Biochemist: The target is the 5-fold beta-flower protein from Fulvivirga, or possibly one domain of it: MIEVKNNSGQVLFKIENNTLTNNQGQELLFLDDGTVKNAGGRTLLTINGKDAISIMDDKPIISCVDGNIINLSGQVIGKVEGATTQEEMTFGAGGYILLA

The starting nanobody, numbered sequentially along its chain, is: QVQLVESGGGSVQAGGSLRLSCAASGSLSNFPIVGWFRQAPGKEREGVAALYTAVGLTYYANSVKGRFTVSLDNAKNTVYLQMNSLKPEDTALYYCAADGAGSSSDSSLADTDYWGQGTQVTVSA

Structure prediction before any mutation:
């Protein structure tokens, strides 16, 4: 079980089976082979290693490094805990920037 | 259900300006991404500008950067596209879009993606 947390340690989202859910159990975002999609299948971000990439200009919008969610200013704004792959970590960071 | 209605399209000479509006029947701040797409005849639909609503970040296609500005007025539930220094290659049908996040268990709702009908922009040389 993967948890996406803010800097206060509050769990904002959970990830299980490539699906990001909120604390009410609503399935909000889906990881599909390097893409972050909504429930209708539309790609909202792509993943390139540690970076979640804007579909508009192909540039990073957020990163996850060693579980730390890092904004474009280099500030740690949250954490992804319990992930076993970089793709899962970056998915968590993508969910954070889209929804938090 | 949210409905999107584009307006502001028309014909303009190169170098001119137009402001597109997209009025929504509900709150656009509830959608992770709102923005504009365009499709010229015989070409694939392409993204023009987007606003990531949670953080207020804006992004632009390289072909329009510095000339186009996207903004969101939450009080009016309206997204705008200000288009300056227009070029003939900007001629296209422009669509407003709102990307939802929602329950996958409710297939009867179109709450994941919403599109307007499009508004035509024609730029003469």
């Amino acid at each position: 079980m993967i948890e996406v947390k803010n800097n206060s340690g509050q769990v904002l989202f959970k990830i299980e089976n490539n699906t990001l859910t909120n604390n009410q159990g609503q399935e909000l975002l889906f990881l599909d082979d390097g893409t972050v999609k909504n429930a209708g299948g539309r790609t909202l971000l792509t993943i390139n290693g540690k970076d979640a990439i804007s579909i508009m200009d192909d540039k990073p919008i957020i990163s996850c490094v060693d579980g730390n969610i890092i904004n474009l200013s280099g500030q740690v704004i949250g954490k992804v805990e319990g992930a076993t792959t970089q793709e899962e970590m970056t998915f968590g960071a993508g969910g954070y920037i889209l929804l938090a | 259900q949210v409905q999107l209605v584009e307006s502001g399209g028309g014909s303009v000479q190169a170098g001119g300006s137009l402001r597109l509006s997209c009025a929504a029947s509900g709150s656009l701040s509830n959608f992770p991404i709102v923005g504009w797409f365009r499709q010229a005849p015989g070409k694939e639909r392409e993204g023009v500008a987007a606003l990531y609503t949670a953080v207020g970040l804006t992004y632009y296609a390289n072909s329009v950067k510095g000339r186009f500005t996207v903004s969101l007025d939450n009080a009016k539930n309206t997204v705008y596209l200000q288009m300056n220094s227009l070029k003939p290659e900007d001629t296209a049908l422009y669509y407003c879009a709102a990307d939802g996040a929602g329950s996958s268990s409710d297939s009867s709702l179109a709450d994941t993606d919403y599109w307007g009908q499009g508004t035509q922009v024609t730029v003469s040389a």

Structural biologist: Every structure and binding outcome here is a computed prediction, not a measurement.

Biochemist: The first candidate is p.Tyr52Thr. The binder's Tyr52, in CDR2, rests against target Leu45, Ile61 and Leu98. Is this an upgrade or a downgrade?

Structural biologist: A large predicted downgrade, with no reliable binding pose. Threonine is probably too short to span those three hydrophobic side chains.

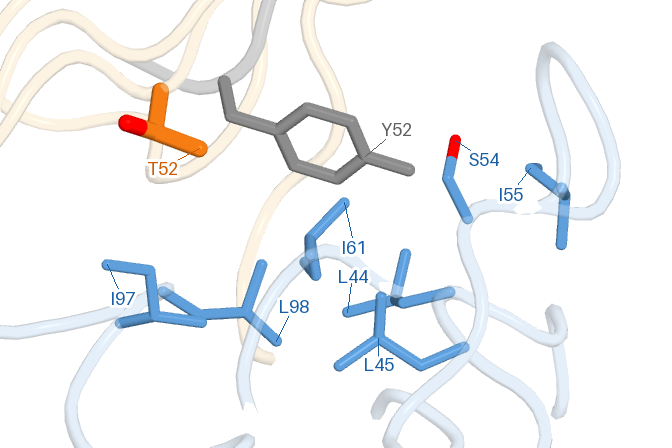
The p.Tyr52Thr site near target Leu45, Ile61 and Leu98, with the old side chain gray, the new one orange and target residues blue. Each close-up shows one of several predicted models, with close polar atoms joined by dashes; only those that persist from model to model count as bonds in the text.

Biochemist: In CDR3, Asp113 hydrogen-bonds to target Asn38 and lies against Arg42. What is the expected outcome of p.Asp113Glu relative to the parent sequence?

Structural biologist: Likely comparable, so it is not kept. Glutamate forms a salt bridge with Arg42 but gives up the Asn38 bond, plausibly an even trade.

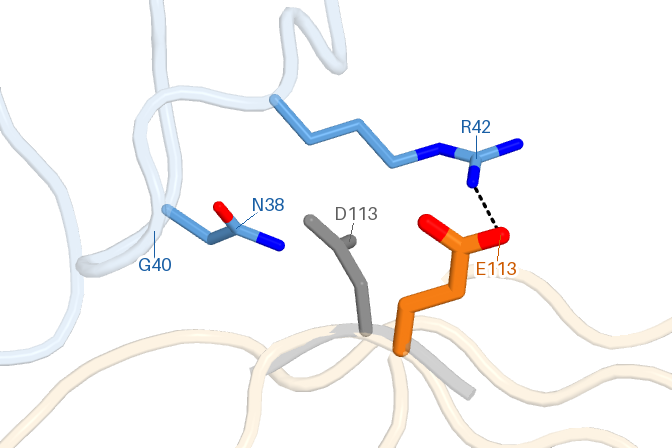
The p.Asp113Glu site with target Asn38, Gly40 and Arg42.

Biochemist: Its neighbor Thr112 only grazes target Asn38 and Gly40. What happens to affinity with p.Thr112Phe?

Structural biologist: Predicted affinity falls sharply, and no convincing pose emerges. There may be no room for a ring beside this target loop.

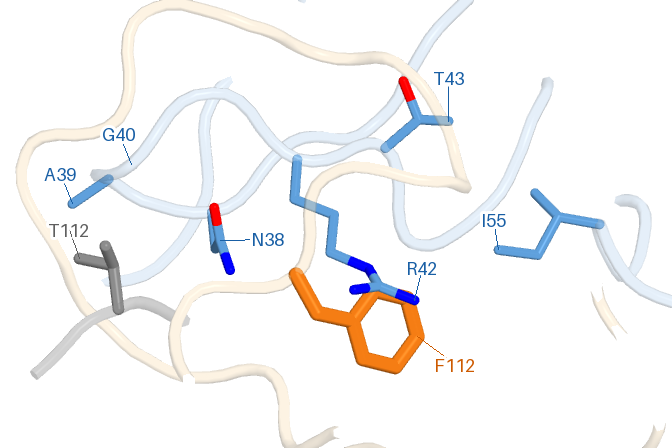
The p.Thr112Phe variant overlaid on the parent pose, near target Asn38, Gly40 and Arg42.

Biochemist: Ala101, also in CDR3, touches target Leu28. What does p.Ala101Gly do to binding?

Structural biologist: Decline, and a steep one in the prediction, which leaves the pose uncertain. Losing the methyl group presumably removes that contact and loosens an already glycine-rich loop.

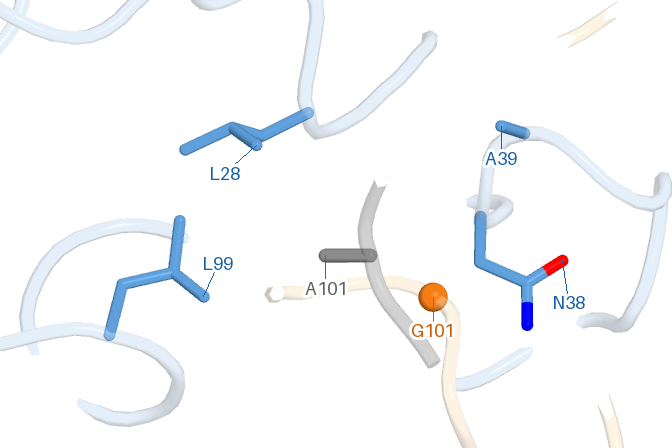
The p.Ala101Gly site with target Leu28, Asn38 and Ala39.

Biochemist: Is p.Tyr52Gly, which removes the side chain facing target Leu45, Ile61 and Leu98, an upgrade or a downgrade?

Structural biologist: A major predicted downgrade, without a dependable pose. Glycine would leave the space among those residues unfilled.

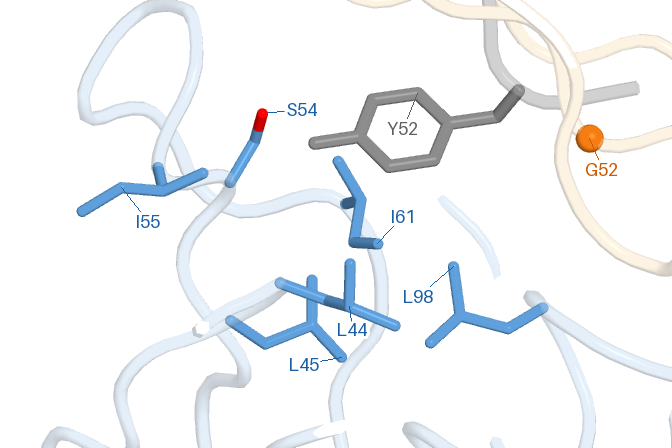
The p.Tyr52Gly site with target Leu45, Ile61 and Leu98.

Biochemist: Ala54 in CDR2 meets Leu99 and Ala100 at the target's C-terminal end. What should we expect from p.Ala54Trp?

Structural biologist: Binding is likely much impaired, and the binder cannot be placed with confidence. Tryptophan may be too bulky where alanine already reaches the target.

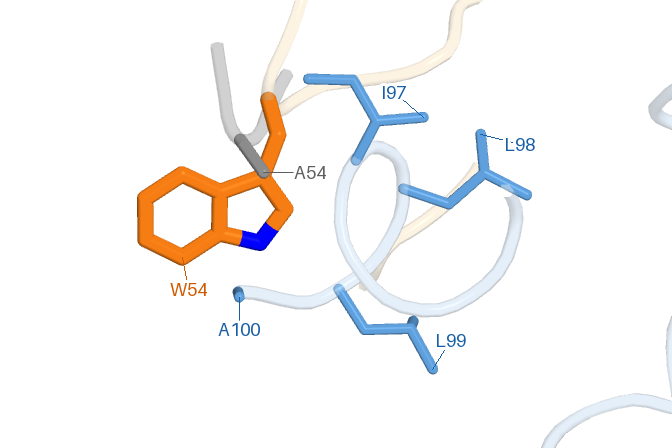
The p.Ala54Trp site with target Leu98, Leu99 and Ala100.

Biochemist: How does affinity respond to p.Tyr52Val, which offers target Leu45, Ile61 and Leu98 an aliphatic partner in place of the ring?

Structural biologist: Predicted affinity drops steeply, with no trustworthy pose. Hydrophobicity alone seems insufficient, as valine lacks tyrosine's reach and hydroxyl.

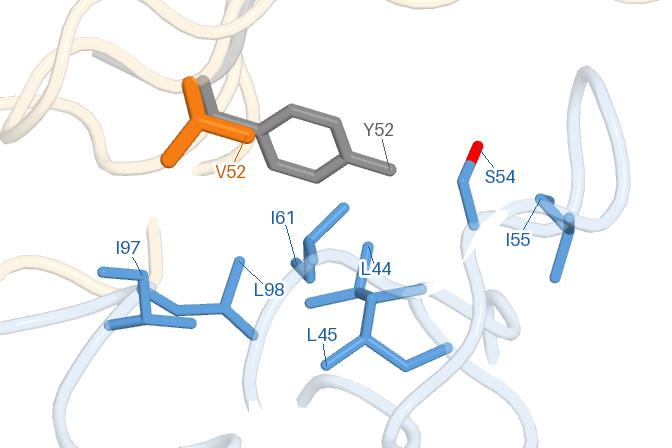
The p.Tyr52Val site with target Leu45, Ile61 and Leu98.

Biochemist: And p.Tyr52Phe, which keeps a ring for those same three residues? A verdict on the consequence?

Structural biologist: Decline, predicted to be severe, again with no settled pose. Only the hydroxyl is missing, which suggests that it matters, although the starting model shows no hydrogen bond to explain why.

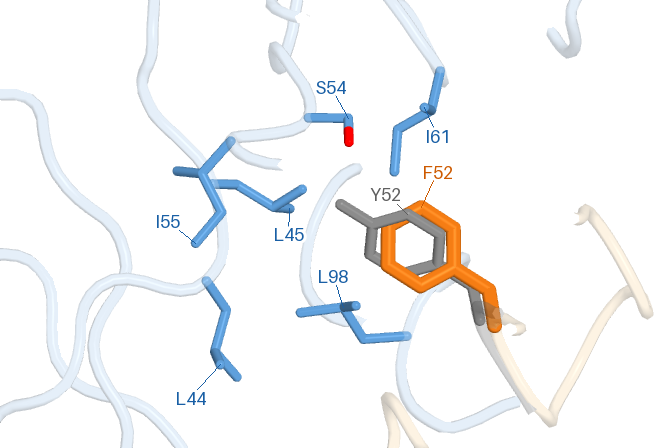
The p.Tyr52Phe site with target Leu44, Leu45, Ser54 and Ile55.

Biochemist: Ser103 in CDR3 just brushes target Glu27. Is p.Ser103Leu an upgrade or a downgrade?

Structural biologist: A predicted upgrade, and it becomes the parent sequence. Leucine makes no persistent target contact, so its own contacts don't explain the gain. Elsewhere, binder Pro32 reaches target Leu44, binder Ile33 reaches target Met56, and Tyr52 hydrogen-bonds to the target's Leu44 backbone, while binder Ile33 and Tyr59 lose other contacts. The effect may be an indirect reseating of the binder.

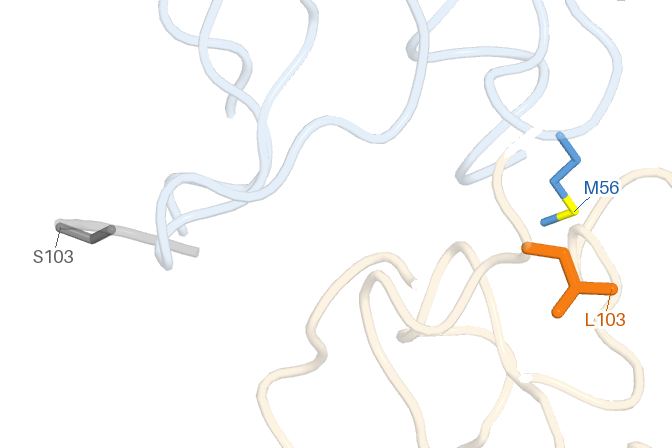
The p.Ser103Leu site, with the old binder overlaid on the new pose and target Met56 drawn.

Biochemist: Val55 in CDR2 leans on Ile97 in the target's helix. What is expected of p.Val55Tyr?

Structural biologist: It is likely impaired relative to the parent sequence. Tyrosine keeps Ile97 and adds target Ile77, so more contact is no guarantee of benefit. Its hydroxyl may be poorly suited to these nonpolar surroundings.

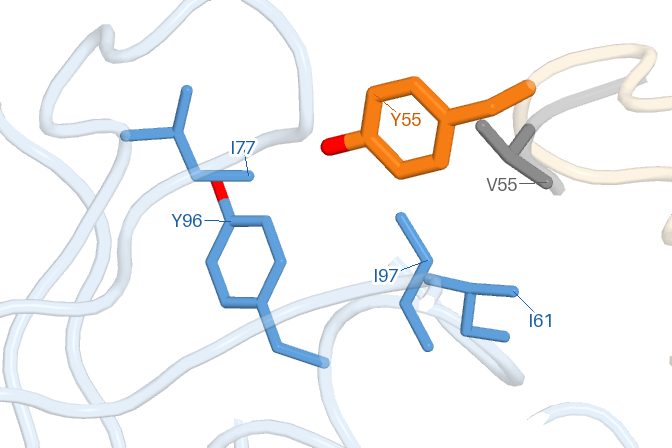
The p.Val55Tyr site with target Ile77, Tyr96 and Ile97.

Biochemist: Tyr52 now hydrogen-bonds to target Ser54 and the backbones of Leu44 and Ile55, and touches Leu45, Met56, Ile61 and Leu98. What does p.Tyr52Arg do to affinity?

Structural biologist: Predicted affinity plunges, and no credible pose is found. Arginine can donate hydrogen bonds but would bring a charge into a largely hydrophobic pocket. All five replacements suggest that the site needs ring and hydroxyl together.

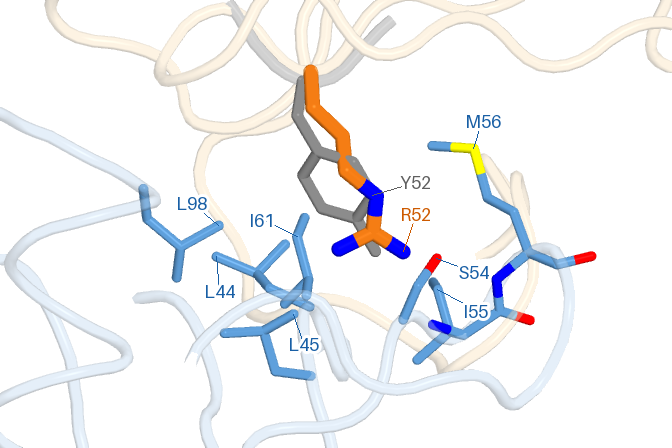
The p.Tyr52Arg variant overlaid on the parent pose, among target Leu44, Leu45, Ile55 and Leu98.

Biochemist: Asp99 in CDR3 starts out salt-bridged to target Arg42, but in the current parent it only skims Arg42 and Asn38. Your a verdict on p.Asp99Phe?

Structural biologist: Improvement, a large predicted one, so it joins p.Ser103Leu in the parent sequence. The ring lies against target Arg42 and Leu44, probably replacing an underused charge with useful nonpolar burial. Other contacts shift too, with framework Phe37 now meeting target Met56.

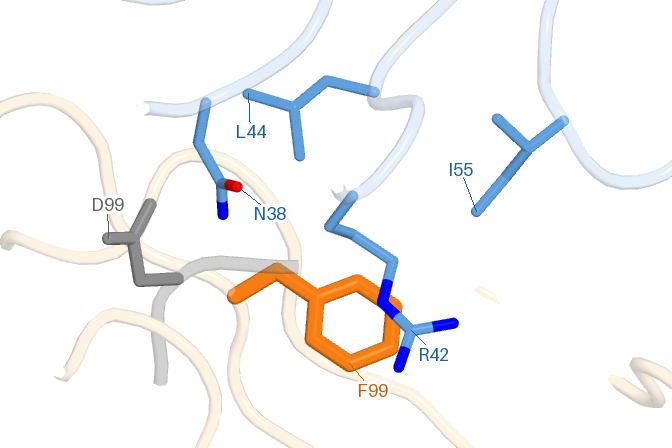
The p.Asp99Phe site with target Asn38, Arg42 and Leu44.

Biochemist: Ala101 still touches target Leu28. Upgrade or downgrade for p.Ala101Leu?

Structural biologist: A predicted downgrade. Leucine leaves Leu28 for target Leu99 and makes a backbone hydrogen bond with target Ala39, while Tyr52 loses both its bonds to the target backbone. The extra bulk seems to displace the binder. Taken with the glycine result, alanine looks the best-fitting size.

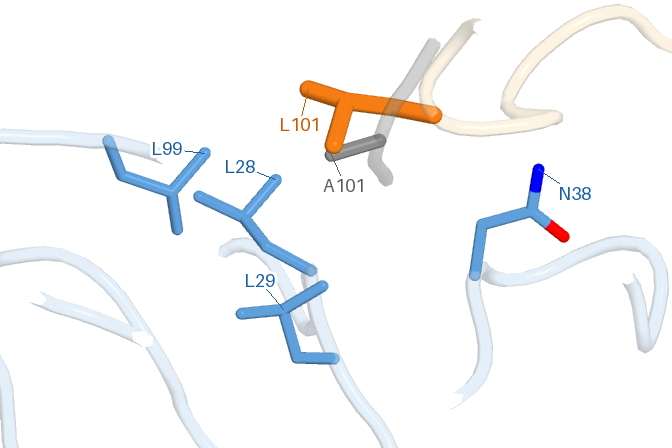
The p.Ala101Leu site with target Leu28, Asn38 and Leu99.

Biochemist: What is the expected outcome of p.Val55Phe, where the valine contacts target Ile97?

Structural biologist: Likely improved, and the mutation is carried forward. Phenylalanine covers target Tyr96, Ile97 and Ala100. Binder Leu57 also gains target Ile61 and Ile97, and binder Pro32 gains target Leu99. This patch seems to prefer a ring without a hydroxyl, though the tyrosine candidate has a different parent, so the comparison is imperfect.

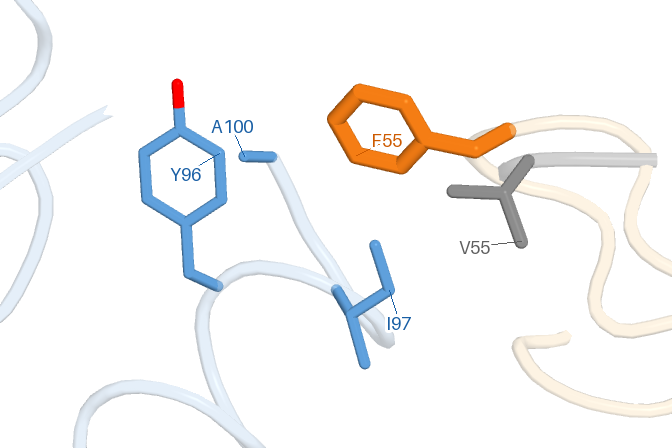
The p.Val55Phe site with target Tyr96, Ile97 and Ala100.

Biochemist: Thr112 now sits against target Asn38. What happens to affinity with p.Thr112Val?

Structural biologist: Predicted affinity holds about steady, and the parent sequence stays. Valine has nearly the same shape and keeps the contact. Set beside phenylalanine, this suggests that size matters more here than the hydroxyl.

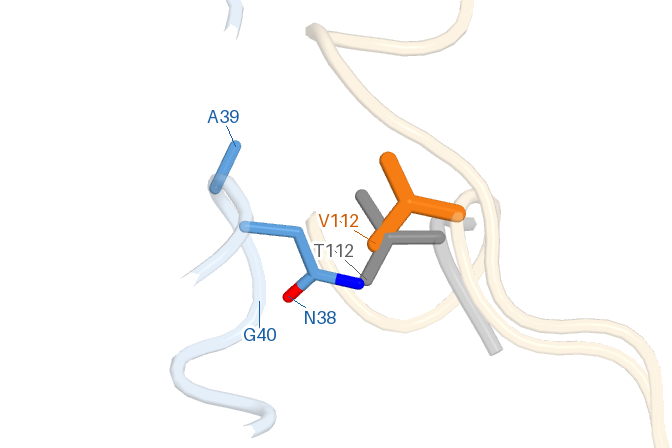
The p.Thr112Val site with target Asn38, Ala39 and Gly40.

Biochemist: Phe99 rests on target Arg42 and Leu44. What follows from p.Phe99Ile?

Structural biologist: Decline, according to the prediction. Isoleucine touches the same two residues, so the contacts alone don't explain it. A flat ring may cover them better, perhaps with a cation–π contribution from the arginine.

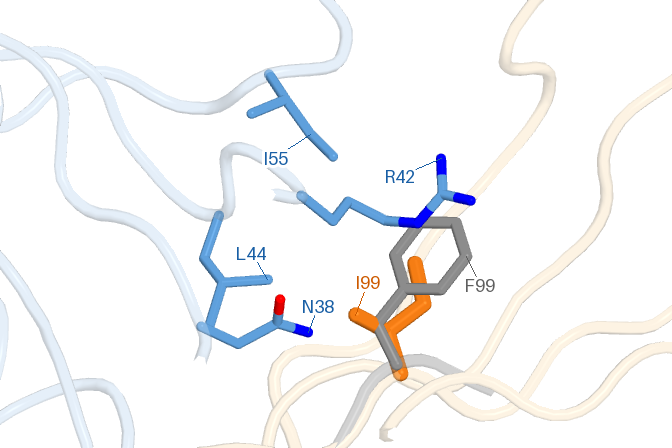
The p.Phe99Ile site with target Arg42, Leu44 and Ile55.

Biochemist: Which design comes out best overall?

Structural biologist: The p.Val55Phe/p.Asp99Phe/p.Ser103Leu variant, predicted to bind far better than the start and with a confidently modelled interface: QVQLVESGGGSVQAGGSLRLSCAASGSLSNFPIVGWFRQAPGKEREGVAALYTAFGLTYYANSVKGRFTVSLDNAKNTVYLQMNSLKPEDTALYYCAAFGAGLSSDSSLADTDYWGQGTQVTVSA

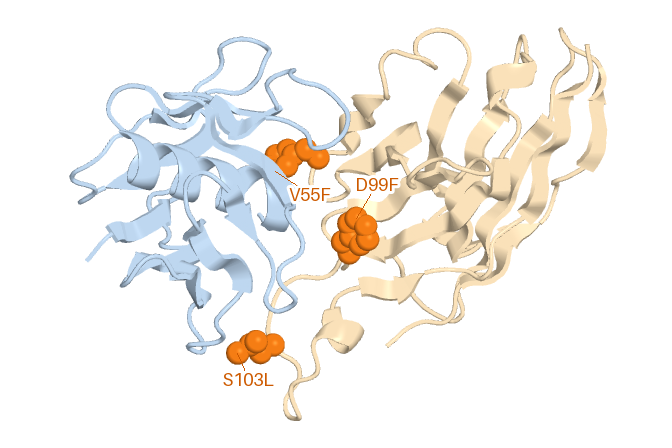
The final complex, with the target pale blue, the binder pale orange and the mutated side chains as orange spheres.

Biochemist: So what does this target want from a binder?

Structural biologist: The predictions favor a mostly hydrophobic face anchored by binder Tyr52, whose ring sits among target Leu45, Ile61 and Leu98 and which hydrogen-bonds to the target backbone at Leu44 and Ile55. They favor phenylalanine at binder position 55, against the target helix, and at 99, over target Arg42 and Leu44. Leucine is preferred to serine at 103 for unclear reasons, though it touches target Ala39 in the final model.

Small residues suit the apparently tight spots: alanine at binder positions 54 and 101, and threonine or valine at 112. Either acidic residue at 113 can pair with target Arg42. The predictions argue against replacing Tyr52, adding bulk at 54, 101 or 112, and using glycine at 101, tyrosine at 55 or isoleucine in place of Phe99.